A tryptophan, its broad indole ring projecting from a helix, marked the site chosen on an endonuclease domain-containing protein from Alphaproteobacteria. Around it lay nonpolar side chains, a short strand and a rim of charged residues.

The target sequence was: MRSPTPNHAFARKLRSELSLPEKLIWVRIRGREPGRPVFRRQHPVRPYVLDFYCATARLCVEIDGQGHGFGDQPARDERRDAFLHAIGIDVVRIPASTVLDDPETVVEWMWTMARERMARAASAPSV

The starting minibinder, 85 residues long, was: MRELVREIRRRSRENGRLVRGVAAASAGEVRRLGREALRRASEFIRWLVDSIAGYSQPVRQLAYETAFEMVKRARLVRRTVRARA

Folding the sequences together gives this model.
Amino acid sequence: MRSPTPNHAFARKLRSELSLPEKLIWVRIRGREPGRPVFRRQHPVRPYVLDFYCATARLCVEIDGQGHGFGDQPARDERRDAFLHAIGIDVVRIPASTVLDDPETVVEWMWTMARERMARAASAPSV
Amino acid sequence: MRELVREIRRRSRENGRLVRGVAAASAGEVRRLGREALRRASEFIRWLVDSIAGYSQPVRQLAYETAFEMVKRARLVRRTVRARA
């Protein structure tokens, strides 16, 4: 579809496009309504790009299953999670198969988590 | 940590028992079960947000996965109401 450039830059560009599970979430979660948590897709927090991020909830939802099975994947995930957690962003992962099976439940779950985190932040005296 | 995981599992089991009755329930009972399941999912998530900030990522991940299952159960009950109506 794009020019056939078989180097690492081309492979990274292909991975930056939305996967099918990401598309299924995005079409259901995009849009703006009063009071609804706003998620952004492919949100940069250098050196990382987050699958879905709600800034007011400081919540990142990652779809798991794009690079599974590698020997040091858990260690890289731990580093990414620790970095994001240190700057106040919590990361939660959901399997790609779960998204493919029931994207509507995934989106409702994302909204519920974000709403409760937003409500906690709004009511906290500064903890 | 052991207490939190135990509590996560306890709440998940209770939610699961709640929704198992849906297959035999009348439409009015299914509506009540659906509201209860949704309320329990929201309460669990609120409890999580208050409780998990100091725990490791695997524990936080377990908690979020449990929340997903509770939301899924609530939605299943709602779909059952629509199918019976």
């Amino acid at each position: 579809m794009r020019s056939p450039t078989p180097n690492h830059a081309f492979a990274r560009k292909l991975r930056s496009e939305l996967s099918l599970p990401e598309k299924l979430i995005w079409v259901r979660i995009r849009g703006r309504e009063p009071g609804r948590p706003v998620f952004r897709r492919q949100h940069p927090v250098r050196p990382y790009v987050l699958d879905f991020y709600c800034a007011t909830a400081r919540l990142c939802v990652e779809i798991d299953g794009q690079g599974h099975g590698f020997g040091d994947q858990p260690a890289r995930d731990e580093r990414r999670d620790a970095f994001l957690h240190a700057i106040g962003i919590d990361v939660v992962r959901i399997p790609a198969s779960t998204v493919l099976d029931d994207p509507e439940t995934v989106v409702e779950w994302m909204w519920t988590m974000a709403r409760e985190r937003m409500a906690r932040a709004a009511s906290a005296p500064s903890v | 940590m052991r207490e939190l995981v135990r509590e996560i599992r306890r709440r998940s089991r209770e939610n699961g028992r709640l929704v198992r009755g849906v297959a035999a329930a009348s439409a009015g009972e299914v509506r009540r079960l659906g509201r209860e399941a949704l309320r329990r999912a929201s309460e669990f998530i609120r409890w999580l947000v208050d409780s998990i900030a100091g725990y490791s990522q695997p524990v936080r991940q377990l908690a979020y996965e449990t929340a997903f299952e509770m939301v899924k159960r609530a939605r299943l009950v709602r779909r059952t109401v629509r199918a019976r109506a």

All structures and binding effects described here were predicted by computation, and none was measured.

The binder's third helix ran across the site, from the target strand at Asp90 to Ile94, past the tryptophan, Trp109, to Glu104 and Glu108. Its second helix lay against the target between Thr112 and Arg120. Each mutant carried one swap in the binder and was compared with the parent, meaning the best design up to that point.

Per the model, Gln57Ile probably impaired recognition of the target. The glutamine, in the third helix, had rested against target Asp81 and formed a hydrogen bond with the backbone of Val91. Isoleucine still touched Asp81, but a hydrocarbon side chain cannot make that bond, which likely explained the loss. The parent was kept.

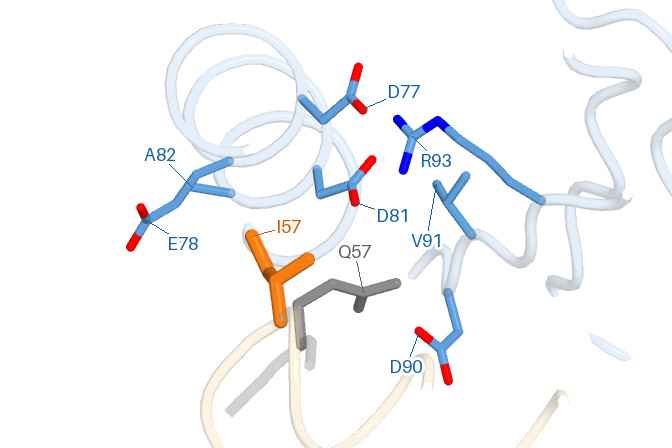
Gln57Ile is shown with the old side chain in gray, the new one in orange and target residues, including Asp81 and Val91, in blue. Dashes in these pictures mark polar contacts in a single prediction; a bond that most other predictions lack is treated as absent in the text.

The computed reading on Ile52Lys was that it probably made no real difference. This second-helix isoleucine only grazed target Asp90, and lysine found no lasting partner despite its complementary charge. A few contacts elsewhere, including those with target Arg117, dropped away at little apparent cost. The swap was not carried forward.

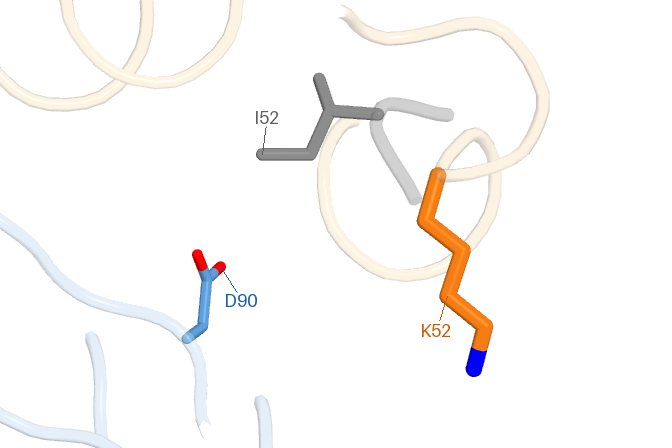
Ile52Lys is shown beside target Asp90.

Gln61Val was annotated as strongly reducing predicted affinity. Glutamine had reached from the third helix to lie along target Arg93 and hydrogen-bond to its backbone. The mutant could not be placed reliably on the target and was discarded. Valine, short and nonpolar, presumably could not replace that link to the strand.

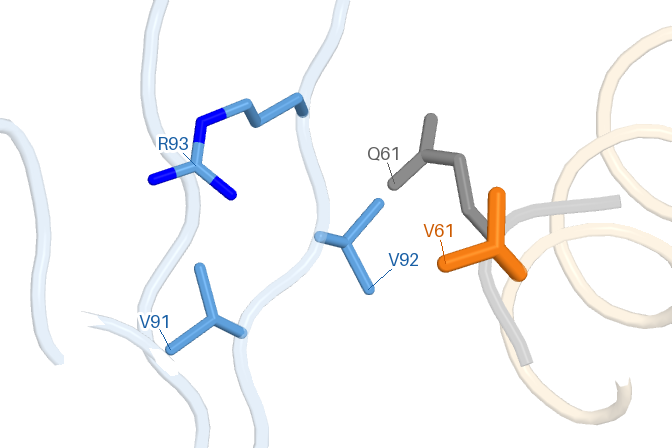
Gln61Val is shown with target Val91, Val92 and Arg93.

The model estimated that Phe68Val greatly diminished binding. In the middle of the third helix, the phenyl ring had occupied a largely nonpolar patch formed by target Ile94, Thr98, Thr105, Val106 and Trp109. No dependable complex emerged with valine, which was probably too small to cover this surface. Phenylalanine stayed.

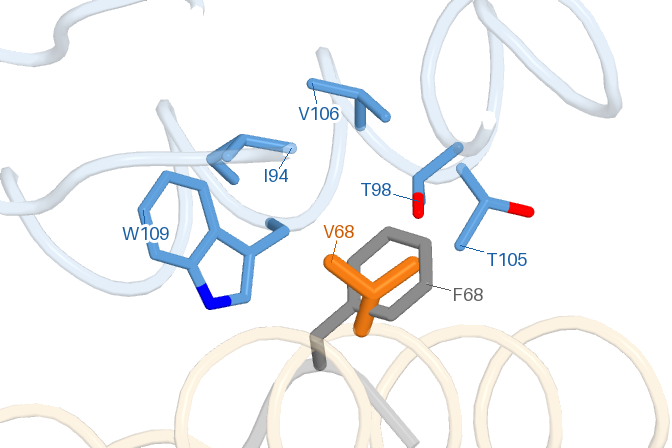
Phe68Val is shown among target Ile94, Thr98, Thr105, Val106 and Trp109.

According to the model, Phe68Glu probably impaired recognition severely. The binding arrangement was again uncertain, and the mutant was dropped. Glutamate is longer than valine, but it would bring a charge into the ring's former place, giving up surrounding water with no positive partner in the patch to compensate.

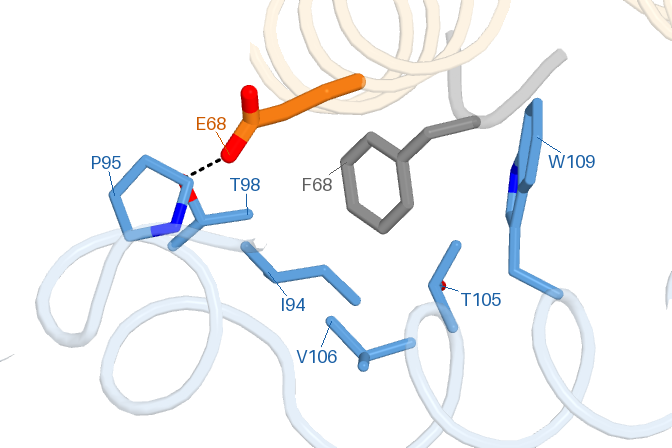
Phe68Glu is shown with target residues including Ile94, Val106 and Trp109.

For Val71Pro, the prediction read as a probable large loss in affinity. Valine had sat against target Glu108 and Trp109, one helical turn beyond binder Phe68. The mutant had no well-defined position on the target. Proline lacks the backbone amide hydrogen that a helix needs, so it may have distorted the third helix as well as spoiling the local fit. The parent stood.

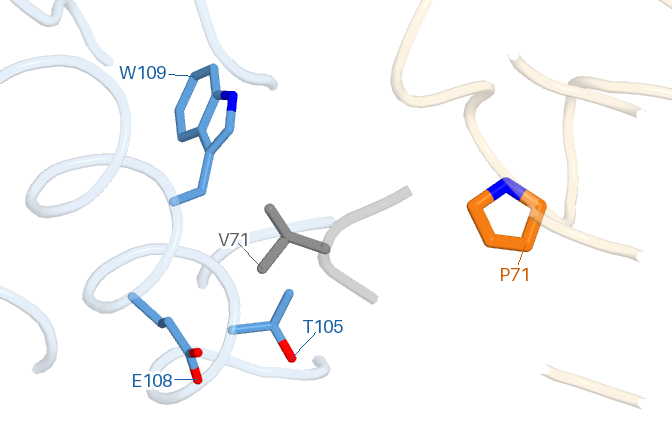
Val71Pro is laid onto the parent's pose, beside target Thr105, Glu108 and Trp109.

The computed annotation for Ile45Val was roughly affinity-neutral. Valine, shorter by one carbon, met the same target residues from the second helix as isoleucine had: Thr112, Met113 and Glu116. The extra carbon therefore seemed dispensable. A salt bridge also appeared between binder Arg79 and target Asp102, but with no clear overall benefit, isoleucine was retained.

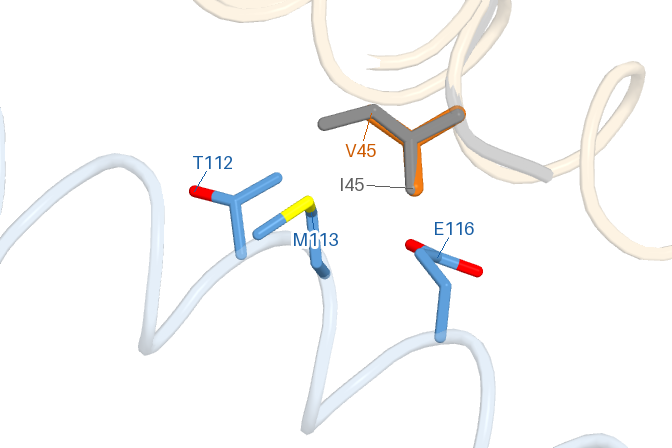
Ile45Val is shown against target Thr112, Met113 and Glu116.

By the model's estimate, Val71Arg sharply diminished binding. An arginine near target Glu108 might seem well placed for a salt bridge, yet no trustworthy complex was obtained. The long, charged side chain plausibly did not suit the space where compact valine had met Trp109. The swap was rejected.

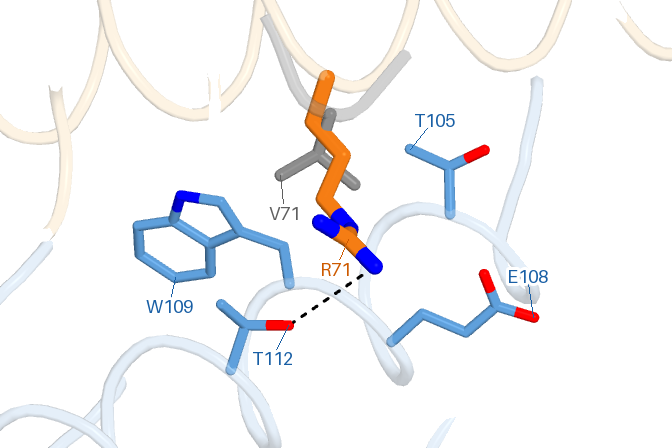
Val71Arg is shown with target Thr105, Glu108, Trp109 and Thr112.

Per the model, Arg60Lys probably weakened recognition of the target. This third-helix arginine had leaned on target His85 while forming a salt bridge with Asp90. Lysine preserved the bridge but lost His85, and packing also lapsed between binder Gln57 and target Asp81 and between binder Tyr64 and target Asp90. Charge alone apparently did not substitute for the flat guanidinium group, so arginine remained.

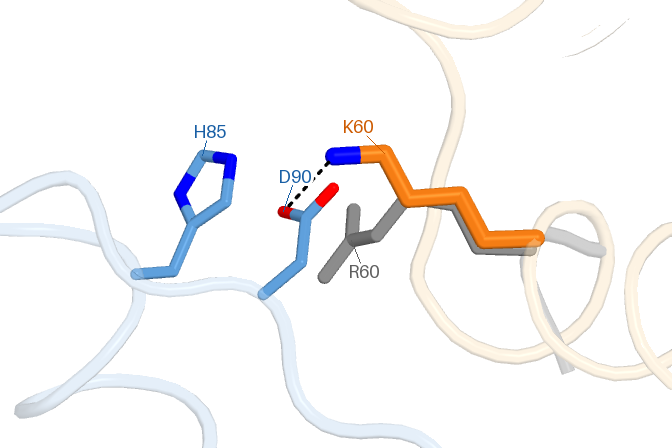
Arg60Lys is shown with target His85 and Asp90.

The reading on Tyr64Ala was a probable large gain in predicted affinity. From the third helix, tyrosine had hydrogen-bonded to target Asp90 and Arg117 and pressed against Asp90, Val92 and Met113. Alanine kept only the Val92 contact and a hydrogen bond from its own backbone to target Trp109. Elsewhere, binder Arg60 gained a hydrogen bond to target His85 and binder Val71 reached target Thr112, while binder Ile45 withdrew from target Met113 and Glu116.

One interpretation is that the bulky ring had kept the helix from settling against the target. A side chain can make many contacts and still hinder its neighbors. This mutant became the parent.

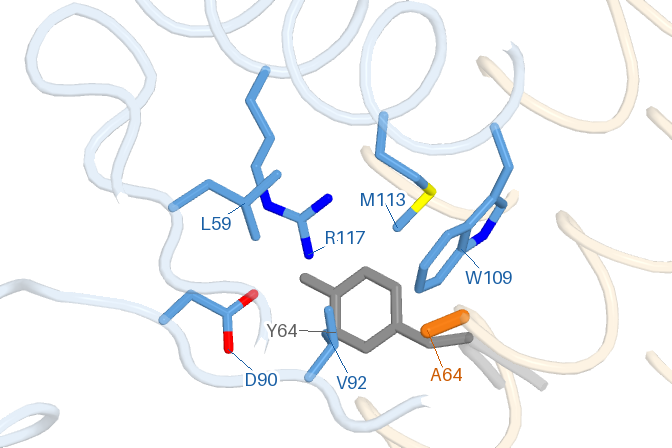
Tyr64Ala is shown with target residues including Asp90, Val92, Trp109, Met113 and Arg117.

Arg46His, made in the Ala64 parent, was annotated as strongly affinity-reducing in the prediction. The second-helix arginine had lain against target Glu116 and formed a salt bridge with it. Histidine offered only a hydrogen bond there, and binder Arg60 lost its packing on target His85. Shorter and mostly uncharged at neutral pH, histidine was likely a poorer partner for the carboxylate. It was not adopted.

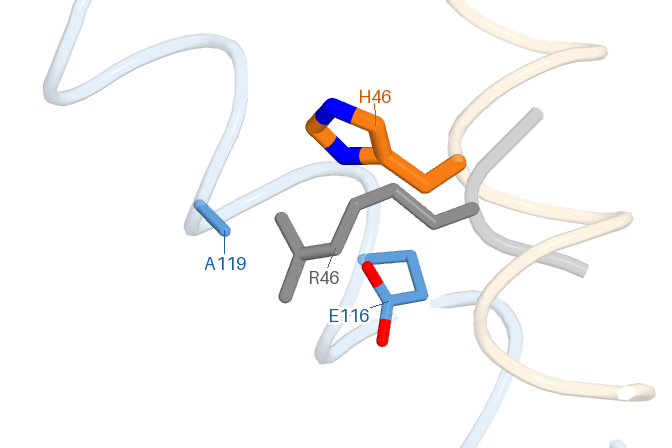
Arg46His is shown near target Glu116 and Ala119.

The model estimated that Lys72Arg diminished binding greatly. Both side chains touched target Thr105 from the third helix, and the only contact lost was between binder Val71 and target Thr112. So small a change did not explain the size of the effect. Lysine was kept.

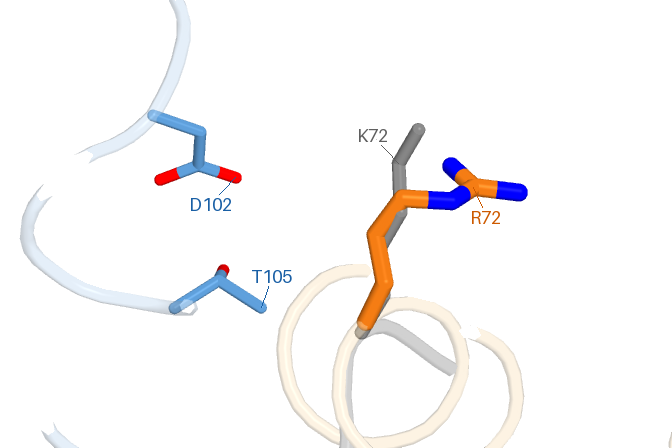
Lys72Arg is shown with target Asp102 and Thr105.

In the model, Val71His probably did severe harm to recognition. Valine in this parent nestled among target Glu108, Trp109 and Thr112, whereas the mutant yielded no credible placement and was set aside. Taken with proline and arginine, histidine suggested that the position needed a compact, nonpolar residue compatible with a helix.

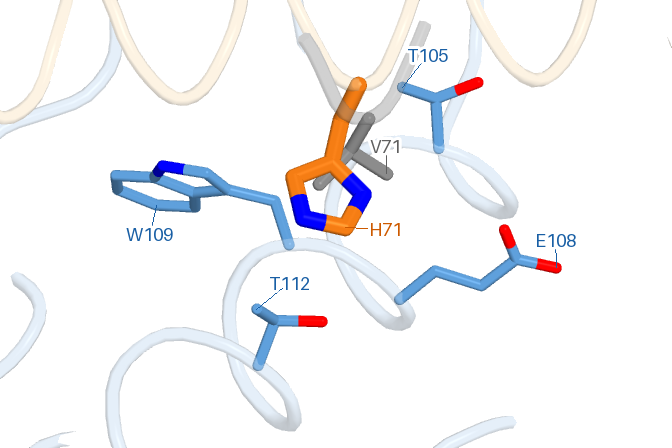
Val71His is shown among target Thr105, Glu108, Trp109 and Thr112.

The prediction for Arg60Gln pointed to a probable steep loss in affinity. Arginine now both touched and hydrogen-bonded to target His85 while pairing with Asp90. Glutamine is shorter and neutral, so it could not form the salt bridge, a possible reason why its complex remained unresolved. The parent was unchanged.

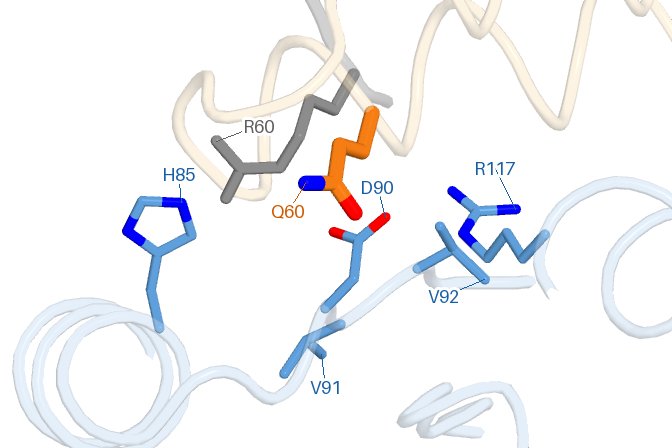
Arg60Gln is laid onto the parent's pose, near target residues including His85 and Asp90.

The computed annotation for Arg60Trp was strongly affinity-reducing. Tryptophan lay against target Asp90, Val92 and Met113 and hydrogen-bonded to the Val91 backbone, but gave up His85 and the salt bridge. Binder Ile45 regained target Met113 and Glu116, while binder Val49 and Val71 lost target Glu116 and Thr112, respectively. Arginine was retained: none of its replacements had reproduced its hold on both His85 and Asp90, which seemed to be what mattered.

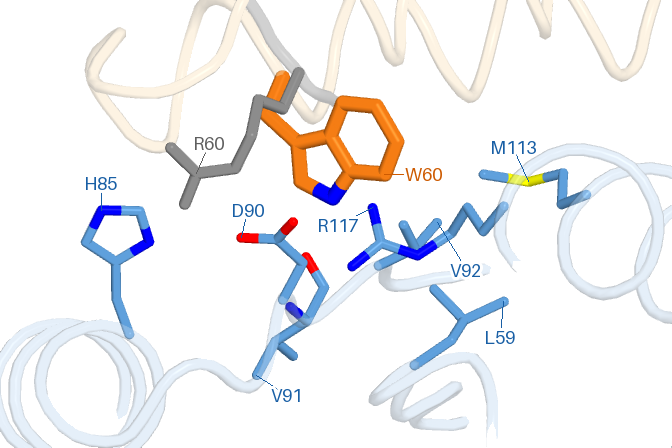
Arg60Trp is shown with target residues including His85, Asp90, Val91, Val92 and Met113.

Phe68Ile was estimated by the model to diminish binding substantially. Isoleucine still met target Thr98, Val106 and Trp109, but missed Ile94 and Thr105. The second helix gained packing around target Trp109 and Met113, while binder Arg60 lost target His85 and binder Gln61 lost its bond to the target backbone. Nonpolar character alone appeared insufficient without the breadth of the ring, and the swap was dropped.

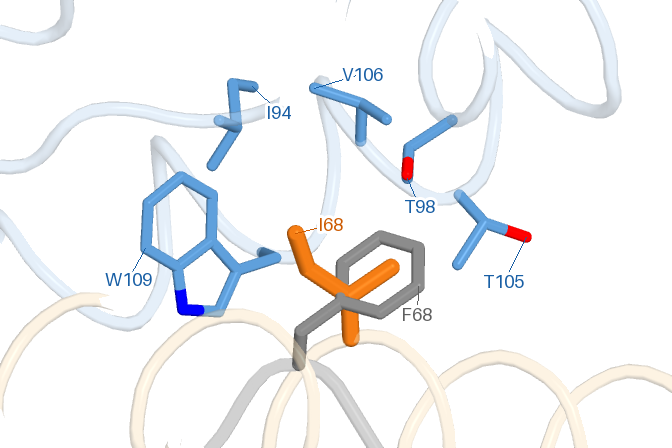
Phe68Ile is shown among target Ile94, Thr98, Thr105, Val106 and Trp109.

Per the model, Arg78Ile probably impaired recognition by a wide margin. Near the end of the third helix, arginine had formed a salt bridge with target Glu108, whereas isoleucine made no persistent contact. Binder Ile45 picked up target Met113, but binder Arg60 lost its hydrogen bond to target His85 and binder Val71 left target Thr112. The bridge may thus have helped to position the whole helix. Arginine stayed.

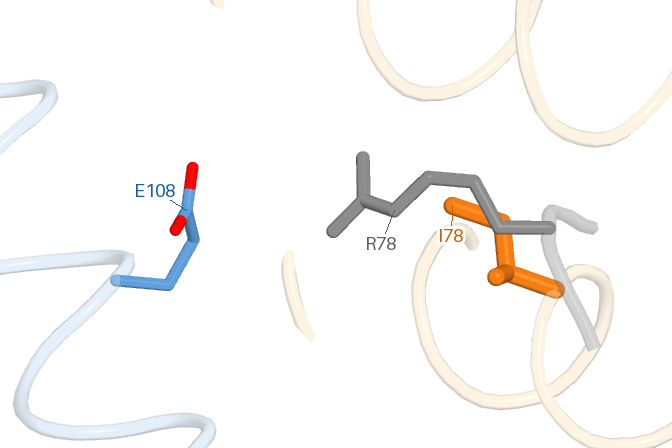
Arg78Ile is shown beside target Glu108.

The computed reading on Val49Ile was a probable gain in affinity. In the parent, this second-helix valine touched target Glu116 and Arg117, while isoleucine touched only Glu116, so the contacts did not account for the improvement. Isoleucine has more nonpolar surface and generally suits a helix better than valine, and either property might have contributed. The swap was carried forward.

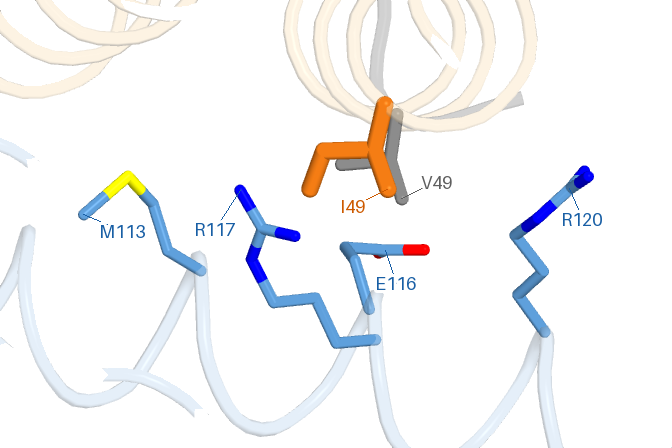
Val49Ile is shown with target Met113, Glu116, Arg117 and Arg120.

The best design overall combined Tyr64Ala and Val49Ile. It was predicted to be far better than the starting binder, and its interface was modelled with confidence.

Its sequence was: MRELVREIRRRSRENGRLVRGVAAASAGEVRRLGREALRRASEFIRWLIDSIAGYSQPVRQLAAETAFEMVKRARLVRRTVRARA

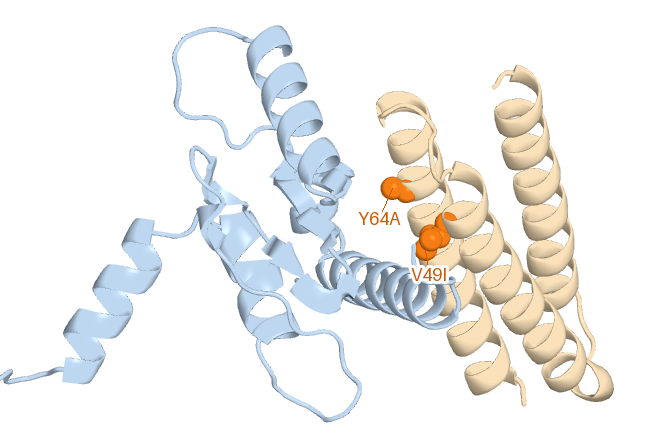
The whole final complex is shown with the target in pale blue, the binder in pale orange and the side chains that differ from the start as orange spheres.

For this target, the predictions favored a binder helix with a closely fitted nonpolar center: an aromatic ring at position 68 for the patch beside target Trp109, a compact valine at 71, and a small alanine at 64 over target Val92. On one side, they favored glutamines at binder positions 57 and 61 to hydrogen-bond with the strand's backbone, and arginine at 60 to engage both target His85 and Asp90. On the other, they favored lysine at 72 against target Thr105 and arginine at 78 opposite target Glu108. In the second helix, Arg46 and Ile49 were preferred against target Glu116, while positions 45 and 52 tolerated the swaps tried. Binder Arg75 paired with target Glu104 and Glu108, and binder Asp50 with target Arg120, although neither was tested.

The predictions disfavored shrinking or charging position 68, placing proline or a bulky polar residue at 71, keeping tyrosine at 64, and trading the backbone-bonding glutamines or the tested salt bridges for nonpolar side chains. Even exchanges between lysine and arginine, at 60 and 72, lowered predicted binding, which suggested that the shape of a side chain had to suit this site as well as its charge.